Engineer: The target is the retrotransposon gag domain-containing protein from Austropuccinia psidii MF-1: MSYSEKEALKQLPEASNWPKFSGSGEYDHMELIDYIDGLFIDVPSIPDYWITARLNTAFKGHASIWFTERKKFHGRRNWPWWKIQIFQKYSNGTWIYQKTMSFENAKYSVEKDP

The starting antibody Fv is: VH: EVQLVQSGPELKKPGASVKVSCKASGYTFKYYLINWVRQAPGQGLEWMGWIFTYFGLTTYADDFKGRFVFSLDTSVSTAYLQISSLKAEDTAVYYCERVDKNGNWGQGTLVTVSS VL: DIQVTQSPSSLSASVGDRVTITCITSTDIKKGLNWYQQKPGKVPKLLISGASTLQPGVPSRFSGSGSGTDFTLTISSLQPEDVATYYCLQYYTKLFTFGQGTKVEIK

Folding the sequences together gives this model.
């Protein structure tokens, strides 16, 4: 990792402060996915393993159990692979219907603010 | 405003292929499901499946696994339905719909399969 | 797959009548159900989302109720422009399911 990459990474929140979800009740797994993708936008040179090595901190409850078992079975995988696993496991029709509009509304508000 | 504009009607022979397009405008293409829905002449609505624009991930109803393929071209905000090995029973209107609280539908594309 | 049974398959009523259409699901789908109207020769139109939320521009004579497995679309006073086929759609699971449709006609 270059000096400039190390300096840029110091500006990012610690993984302990990432959004969390448990996979039960109301959950925002796309909020986590979009947050992490945003880190790659802010620091394009983030090594993929920096993310995946810390990814366990984002899961609580049943989601933590699922993550641990999936990692044990599949071994080392990159963030694009994990995004698909999280989406496929935790999205249902009701969530997709209700939450995708929430993301679009938030994006419109940000884009319109000068 | 949200708009979904589909390609024009198609007349095909059995065994051919067709590709229906669904061009989206008036919103950010990311983060949406696009449903594909079939309606055979005089029949009800059949859900075929969806594609999630963020990942290009697809889900197909059982009757539509195989010959029916959903795809995207995000550079032009367009979803596609490709049907291979066309059969006479594929004759129908095919709709795209953006999954949202407003229910935005394309105008439909008539695909006619006849000898 | 979740089974969705819509009834009746067709009905004929007079202008001003109260019309009730039902959808019954095989499992609890909470409020994950939409109602659509399709007028002859037209594209489907969303009337009600989330079992009971009336969409902008839909006349107030339309209402939806229910949760769990039993859902109802009501037209409090049928009008000539309400001649259409009505469909419910469950979207609680990843595999969405339309009801068979209810054709509404005027006597």
């Amino acid at each position: 990792m270059s000096y400039s990459e190390k300096e840029a990474l110091k500006q990012l929140p610690e993984a302990s402060n990432w959004p969390k979800f448990s996979g039960s009740g109301e959950y925002d797994h796309m909020e986590l996915i979009d947050y992490i993708d945003g880190l790659f936008i802010d620091v394009p040179s983030i090594p993929d393993y920096w993310i995946t090595a810390r990814l366990n901190t984002a899961f609580k409850g049943h989601a933590s159990i699922w993550f641990t078992e999936r990692k044990k079975f599949h071994g080392r995988r990159n963030w694009p692979w994990w995004k698909i696993q999280i989406f496929q496991k935790y999205s249902n029709g009701t969530w997709i219907y209700q939450k995708t509009m929430s993301f679009e509304n938030a994006k419109y508000s940000v884009e319109k603010d000068p | 405003e949200v708009q979904l504009v589909q390609s024009g009607p198609e007349l095909k022979k059995p065994g051919a292929s067709v590709k229906v397009s669904c061009k989206a405008s008036g919103y950010t293409f990311k983060y949406y499901l696009i449903n594909w829905v079939r309606q055979a002449p005089g029949q009800g609505l059949e859900w075929m499946g969806w594609i999630f624009t963020y990942f290009g991930l697809t889900t197909y109803a059982d009757d539509f696994k195989g010959r029916f393929v959903f795809s995207l071209d995000t550079s032009v905000s367009t979803a596609y339905l490709q049907i291979s090995s066309l059969k006479a029973e594929d004759t129908a209107v095919y709709y795209c719909e953006r999954v949202d609280k407003n229910g935005n539908w394309g105008q439909g594309t008539l695909v006619t399969v006849s000898s | 797959d979740i089974q969705v049974t819509q009834s009746p398959s067709s009905l004929s009523a007079s202008v001003g009548d109260r019309v009730t259409i039902t959808c019954i699901t095989s499992t609890d789908i909470k409020k994950g159900l939409n109602w659509y109207q399709q007028k002859p020769g037209k594209v489907p139109k969303l009337l009600i989302s989330g079992a009971s939320t009336l969409q902008p521009g839909v006349p107030s004579r339309f209402s939806g109720s229910g949760s769990g497995t039993d859902f109802t679309l009501t037209i409090s006073s049928l009008q000539p422009e309400d001649v259409a086929t009505y469909y419910c759609l469950q979207y609680y699971t990843k595999l969405f399911t339309f009801g068979q449709g209810t054709k509404v006609e005027i006597k």

Analyst: Every structure and binding outcome here is predicted, and none is measured.

Engineer: Numbering each chain sequentially, what do heavy T28S and F55S do?

Analyst: The start has no reliable pose to show what either residue touches. The mutant comes out behind in the prediction. It also lacks a reliable pose, so contacts cannot explain why. The start remains the working design.

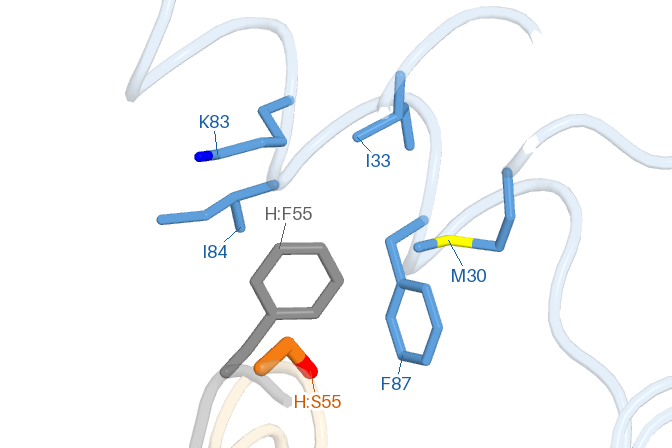
Heavy F55S, old side chain gray and new orange, with target M30, I33, K83, I84 and F87 in blue. The close-ups each come from a single predicted structure, whose polar contacts are dashed; the discussion ignores those that don't recur across predictions.

Engineer: And heavy L57I?

Analyst: The leucine's contacts are likewise unknown. The predicted effect is about neutral, the placement stays uncertain, and leucine is retained.

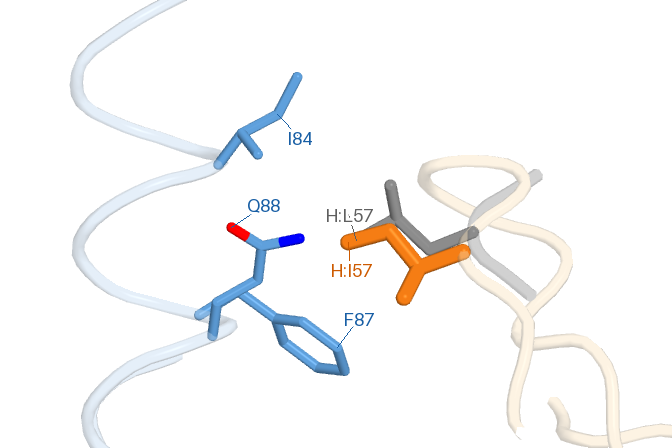
Heavy L57I with target I84, F87 and Q88.

Engineer: What about light K94F, in CDR-L3?

Analyst: The lysine has no assignable contacts. The predicted effect is positive, making this the working design. A credible pose emerges, with the phenylalanine against target F87, S91, N92 and I96. A nonpolar ring probably suits this partly hydrophobic patch better than a charge.

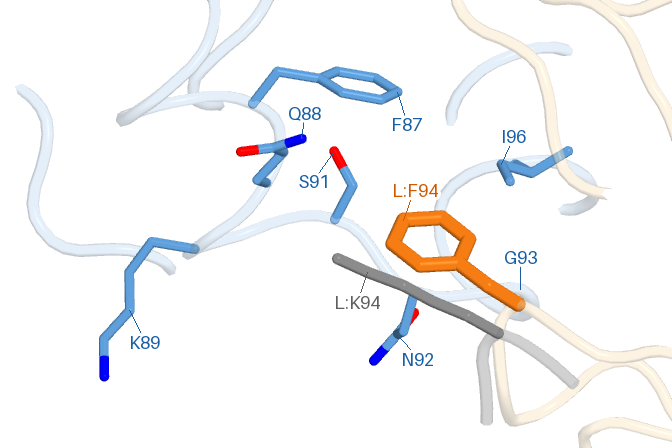
Light K94F with target F87, S91, N92 and I96.

Engineer: Suppose heavy Y31W and light K31D are added.

Analyst: Heavy Y31 hydrogen-bonds to target D34 and rests against D34 and F103; light K31 has no lasting contact. The pair comes out ahead in the prediction and is kept. The tryptophan touches only target F103 and the aspartate finds no steady partner, so the contacts leave the gain unexplained.

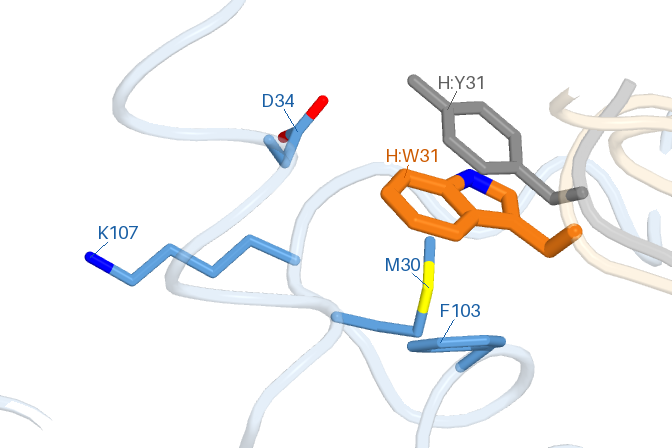
Heavy Y31W with target M30, D34 and F103.

Engineer: How do heavy Y27F and V99A fare?

Analyst: Heavy Y27 makes no steady contact, while V99, in CDR-H3, meets target I96 and Y97 and has a backbone hydrogen bond to T100. The predicted effect is positive, and both carry forward. Heavy F27 stays unengaged, and A99 touches only target Y97, which heavy E97 now also contacts. Light D31 gains a hydrogen bond to target Q98, and light T93 a backbone bond to target G93. Alanine may let the target settle closer, though its effect is not isolated.

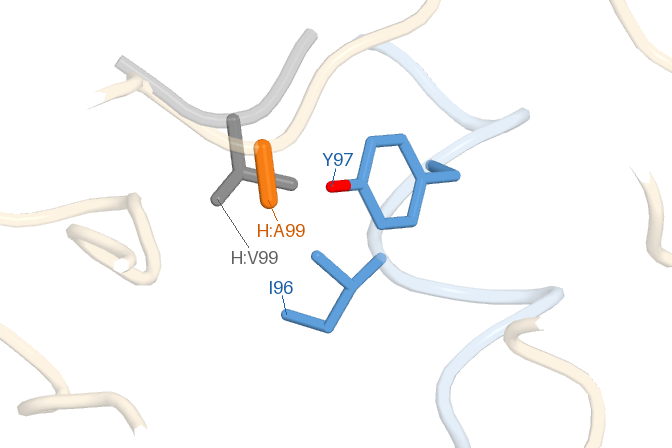
Heavy V99A with target I96 and Y97.

Engineer: What happens with heavy F52D and Y54K, in CDR-H2?

Analyst: Heavy F52 lies against target M30 and F87; heavy Y54 meets target M30 and I33 and hydrogen-bonds to D37. The predicted effect is strongly negative. No dependable pose remains, plausibly because charges replace rings over a hydrophobic surface.

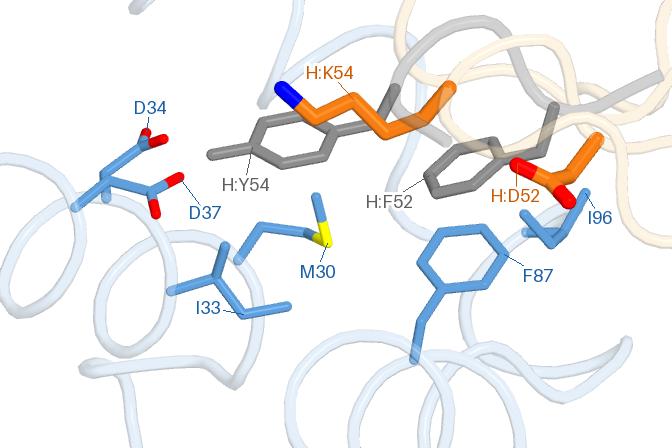
Heavy F52D and Y54K with target M30, I33, D37 and F87.

Engineer: And heavy F52I with light F94V?

Analyst: Heavy F52 contacts target M30 and F87, while light F94 spans target F87, S91, N92, G93 and I96. This mutant comes out far behind in the prediction. The isoleucine meets target F87 and I96, and the valine only N92. The pose shifts, adding some contacts but breaking heavy N35's hydrogen bond to target Y97. Smaller, branched side chains may fill these sites poorly.

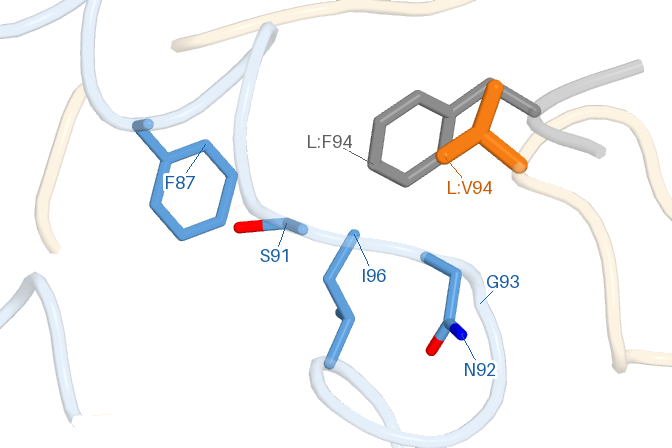
Light F94V with target F87, N92 and I96.

Engineer: What of heavy W31Y with light Y92W?

Analyst: In the working design, heavy W31 covers target M30, D34, M101 and F103, and light Y92 grazes target N92, G93 and T94. The mutant comes out about level, so neither substitution is adopted. Heavy Y31 touches target F103 and hydrogen-bonds to D34, light W92 rests on target T94, and light F94 loses target I96. Gains and losses may cancel.

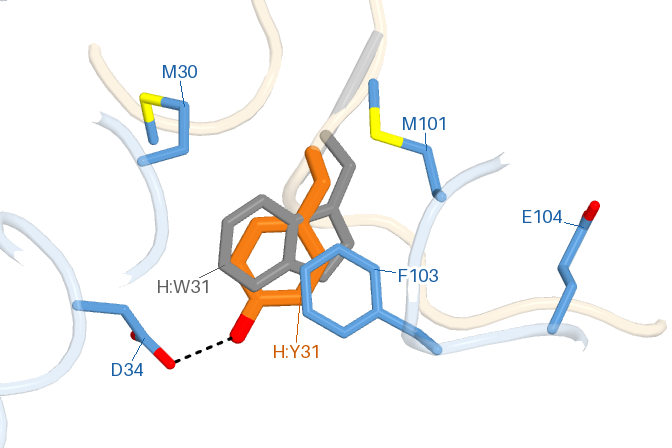
Heavy W31Y with target M30, D34, M101 and F103.

Engineer: How about heavy T28I and A99I?

Analyst: The threonine hydrogen-bonds to target E104, and the alanine sits against target Y97. The predicted effect is sharply negative. Heavy I28 loses that bond, and I99 only brushes target Y97 and T100. In a shifted pose, target Y97 trades its hydrogen bonds with heavy N35 and E97 for one with light S49. Crowding at heavy 99 or the missing hydroxyl could be responsible.

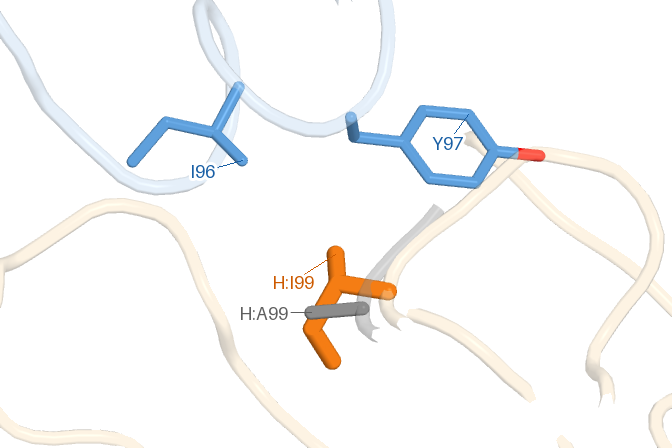
Heavy A99I with target I96 and Y97.

Engineer: What if heavy W31Y comes with light F96W?

Analyst: Heavy W31 covers the patch around target F103, and light F96 contacts target G93 and Y97. The pair comes out far behind in the prediction. The tyrosine keeps only F103, and the new tryptophan skims G93 and Y97. The binder moves, and heavy N35 and E97 lose their bonds to target Y97. Since W31Y was tolerated in another pairing, bulk at light 96 is the likelier cause.

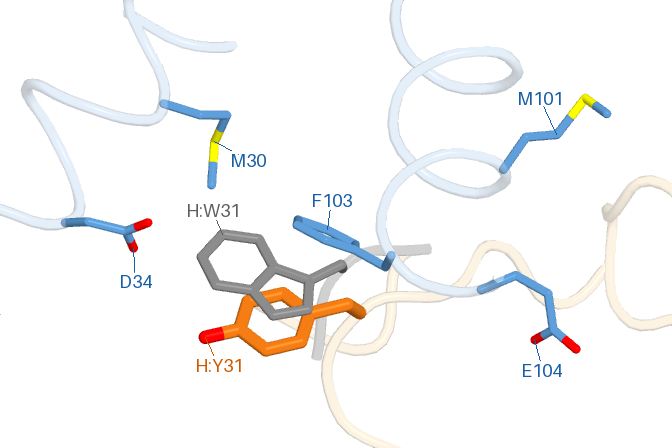
Heavy W31Y with target D34, M101 and F103.

Engineer: And heavy Y32R alone?

Analyst: The tyrosine just reaches target E104. The predicted effect is negative, although the arginine forms a salt bridge with E104. That contact does not explain the loss; perhaps an exposed charge pair cannot make up for the ring.

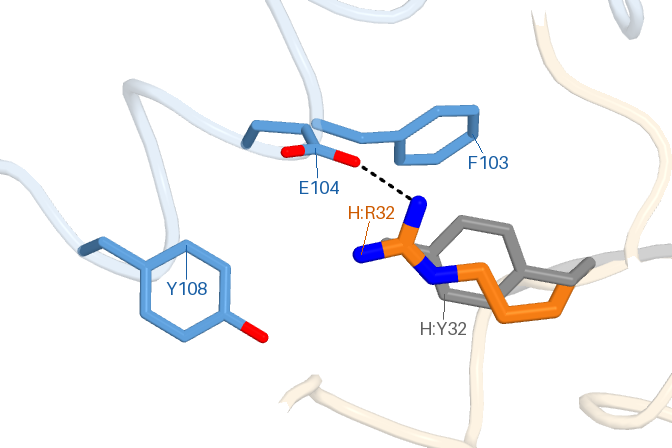
Heavy Y32R with target F103, E104 and Y108.

Engineer: Where do heavy G26I and light F94G land?

Analyst: Heavy G26 has no stable contact, whereas light F94 occupies the patch around target F87 and I96. They come out far behind in the prediction. Neither new residue engages the target, the pose shifts, and heavy N35, E97 and K101 lose contacts with target Y97. Removing the ring probably removes an anchor, though heavy G26I may contribute.

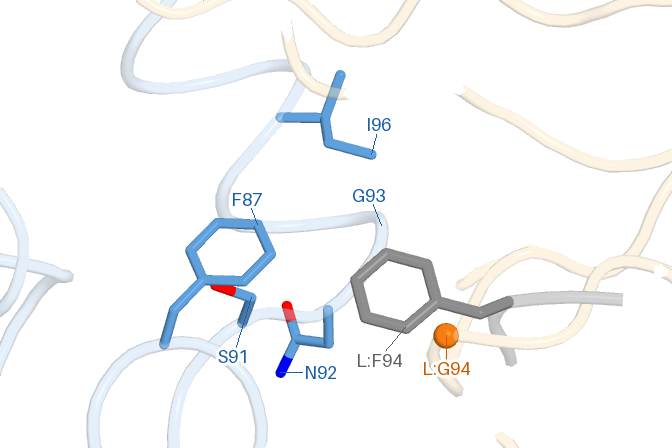
Light F94G with target F87, S91, N92 and I96.

Engineer: What about heavy A99I with light Y92L?

Analyst: The alanine touches target Y97, and the tyrosine skims target N92, G93 and T94. The predicted effect is strongly negative. The leucine keeps those faint contacts, and the isoleucine meets target I96 and Y97. However, target Y97 loses heavy E97's packing and heavy K101's backbone bond, and target Q98 its bond to light Y91. Both A99I mutants thus suggest limited room there.

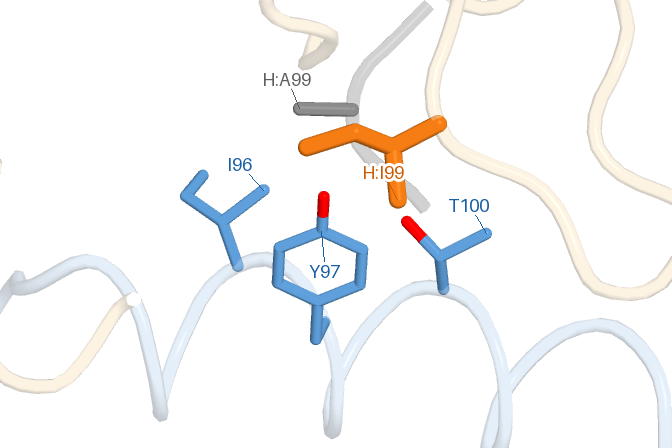
Heavy A99I with target I96, Y97 and T100, the old binder overlaid on the new pose.

Engineer: And heavy N35V with light F94M?

Analyst: The asparagine hydrogen-bonds to target Y97, and the phenylalanine covers target F87, S91, N92, G93 and I96. The prediction is about even, so the working design stands. The valine grazes Y97, while the methionine retains S91, N92 and I96. Backbone bonding to target G93 passes from light T93 to light Y91 and Y92. Methionine's long nonpolar chain may stand in for the ring.

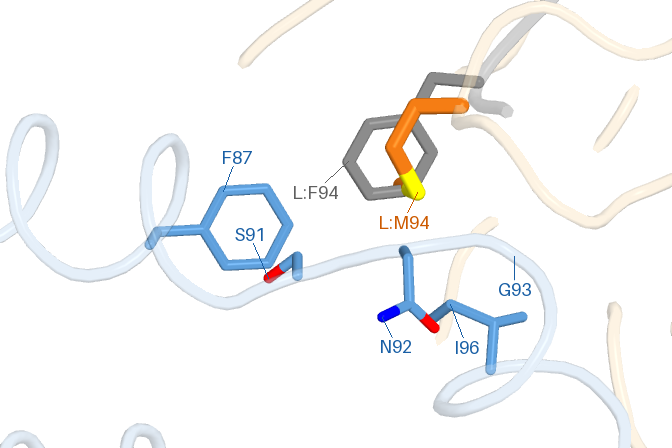
Light F94M with target S91, N92, G93 and I96.

Engineer: What do light Y91L and F94S do?

Analyst: Light Y91 lies along target G93, T94, Y97 and Q98, hydrogen-bonding to Q98 and the T94 backbone; light F94 covers the adjoining patch. The mutant comes out far behind in the prediction. The leucine holds only target G93 and Y97, the serine has no steady contact, and light D31 loses its bond to target Q98. Reduced aromatic surface is a likely cause, with neither substitution isolated.

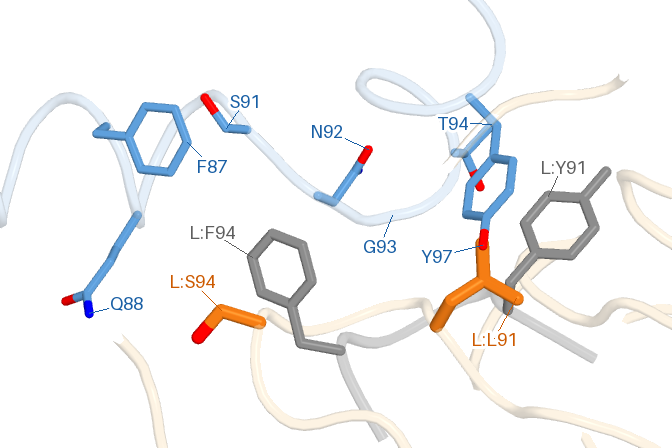
Light Y91L and F94S with target F87, G93, T94 and Y97.

Engineer: How about heavy F52Y and T53I?

Analyst: The phenylalanine contacts target M30 and F87, and the threonine nothing consistently. The predicted effect is positive, and both are kept. The tyrosine adds target W95 and I96, heavy F55 gains target M30, and the isoleucine stays unengaged. Broader aromatic packing may help, but so might an effect of T53I on the loop.

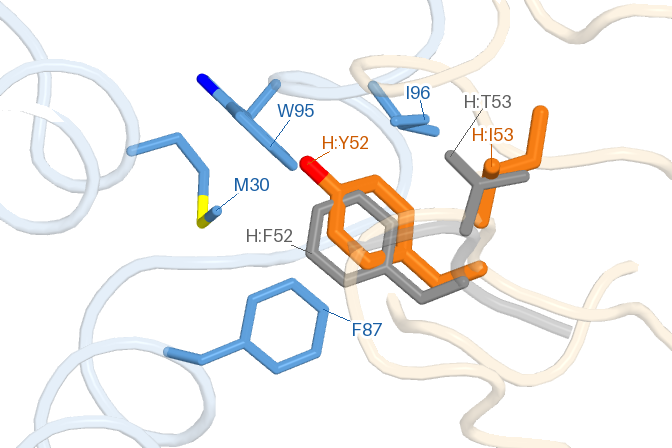
Heavy F52Y and T53I with target M30, F87, W95 and I96.

Engineer: Which design is best overall?

Analyst: The one with heavy Y27F, Y31W, F52Y, T53I and V99A, plus light K31D and K94F. It comes out far ahead of the start in the prediction, with a confidently modelled interface: VH: EVQLVQSGPELKKPGASVKVSCKASGFTFKWYLINWVRQAPGQGLEWMGWIYIYFGLTTYADDFKGRFVFSLDTSVSTAYLQISSLKAEDTAVYYCERADKNGNWGQGTLVTVSS VL: DIQVTQSPSSLSASVGDRVTITCITSTDIKDGLNWYQQKPGKVPKLLISGASTLQPGVPSRFSGSGSGTDFTLTISSLQPEDVATYYCLQYYTFLFTFGQGTKVEIK

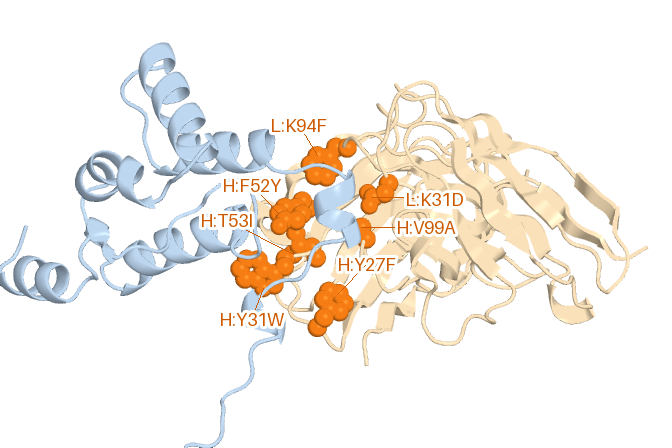
The final complex, target pale blue and binder pale orange, with side chains changed from the start as orange spheres.

Engineer: So what does this target want from a binder?

Analyst: The predictions favor a large nonpolar residue at light 94, against target S91, N92 and I96: phenylalanine, or possibly methionine. They favor aromatics at heavy 52, 54 and 55 over target M30, I33 and F87, and tryptophan or tyrosine at heavy 31 against target F103. Around target Y97, they favor a small heavy 99, light Y91 and F96, and hydrogen bonds from heavy E97 and N35, though N35 appears replaceable.

They disfavor charges at heavy 52 and 54, arginine at heavy 32, lysine or small residues at light 94, and extra bulk at heavy 99 or light 96. Most substitutions come in pairs, so these preferences are largely inferred.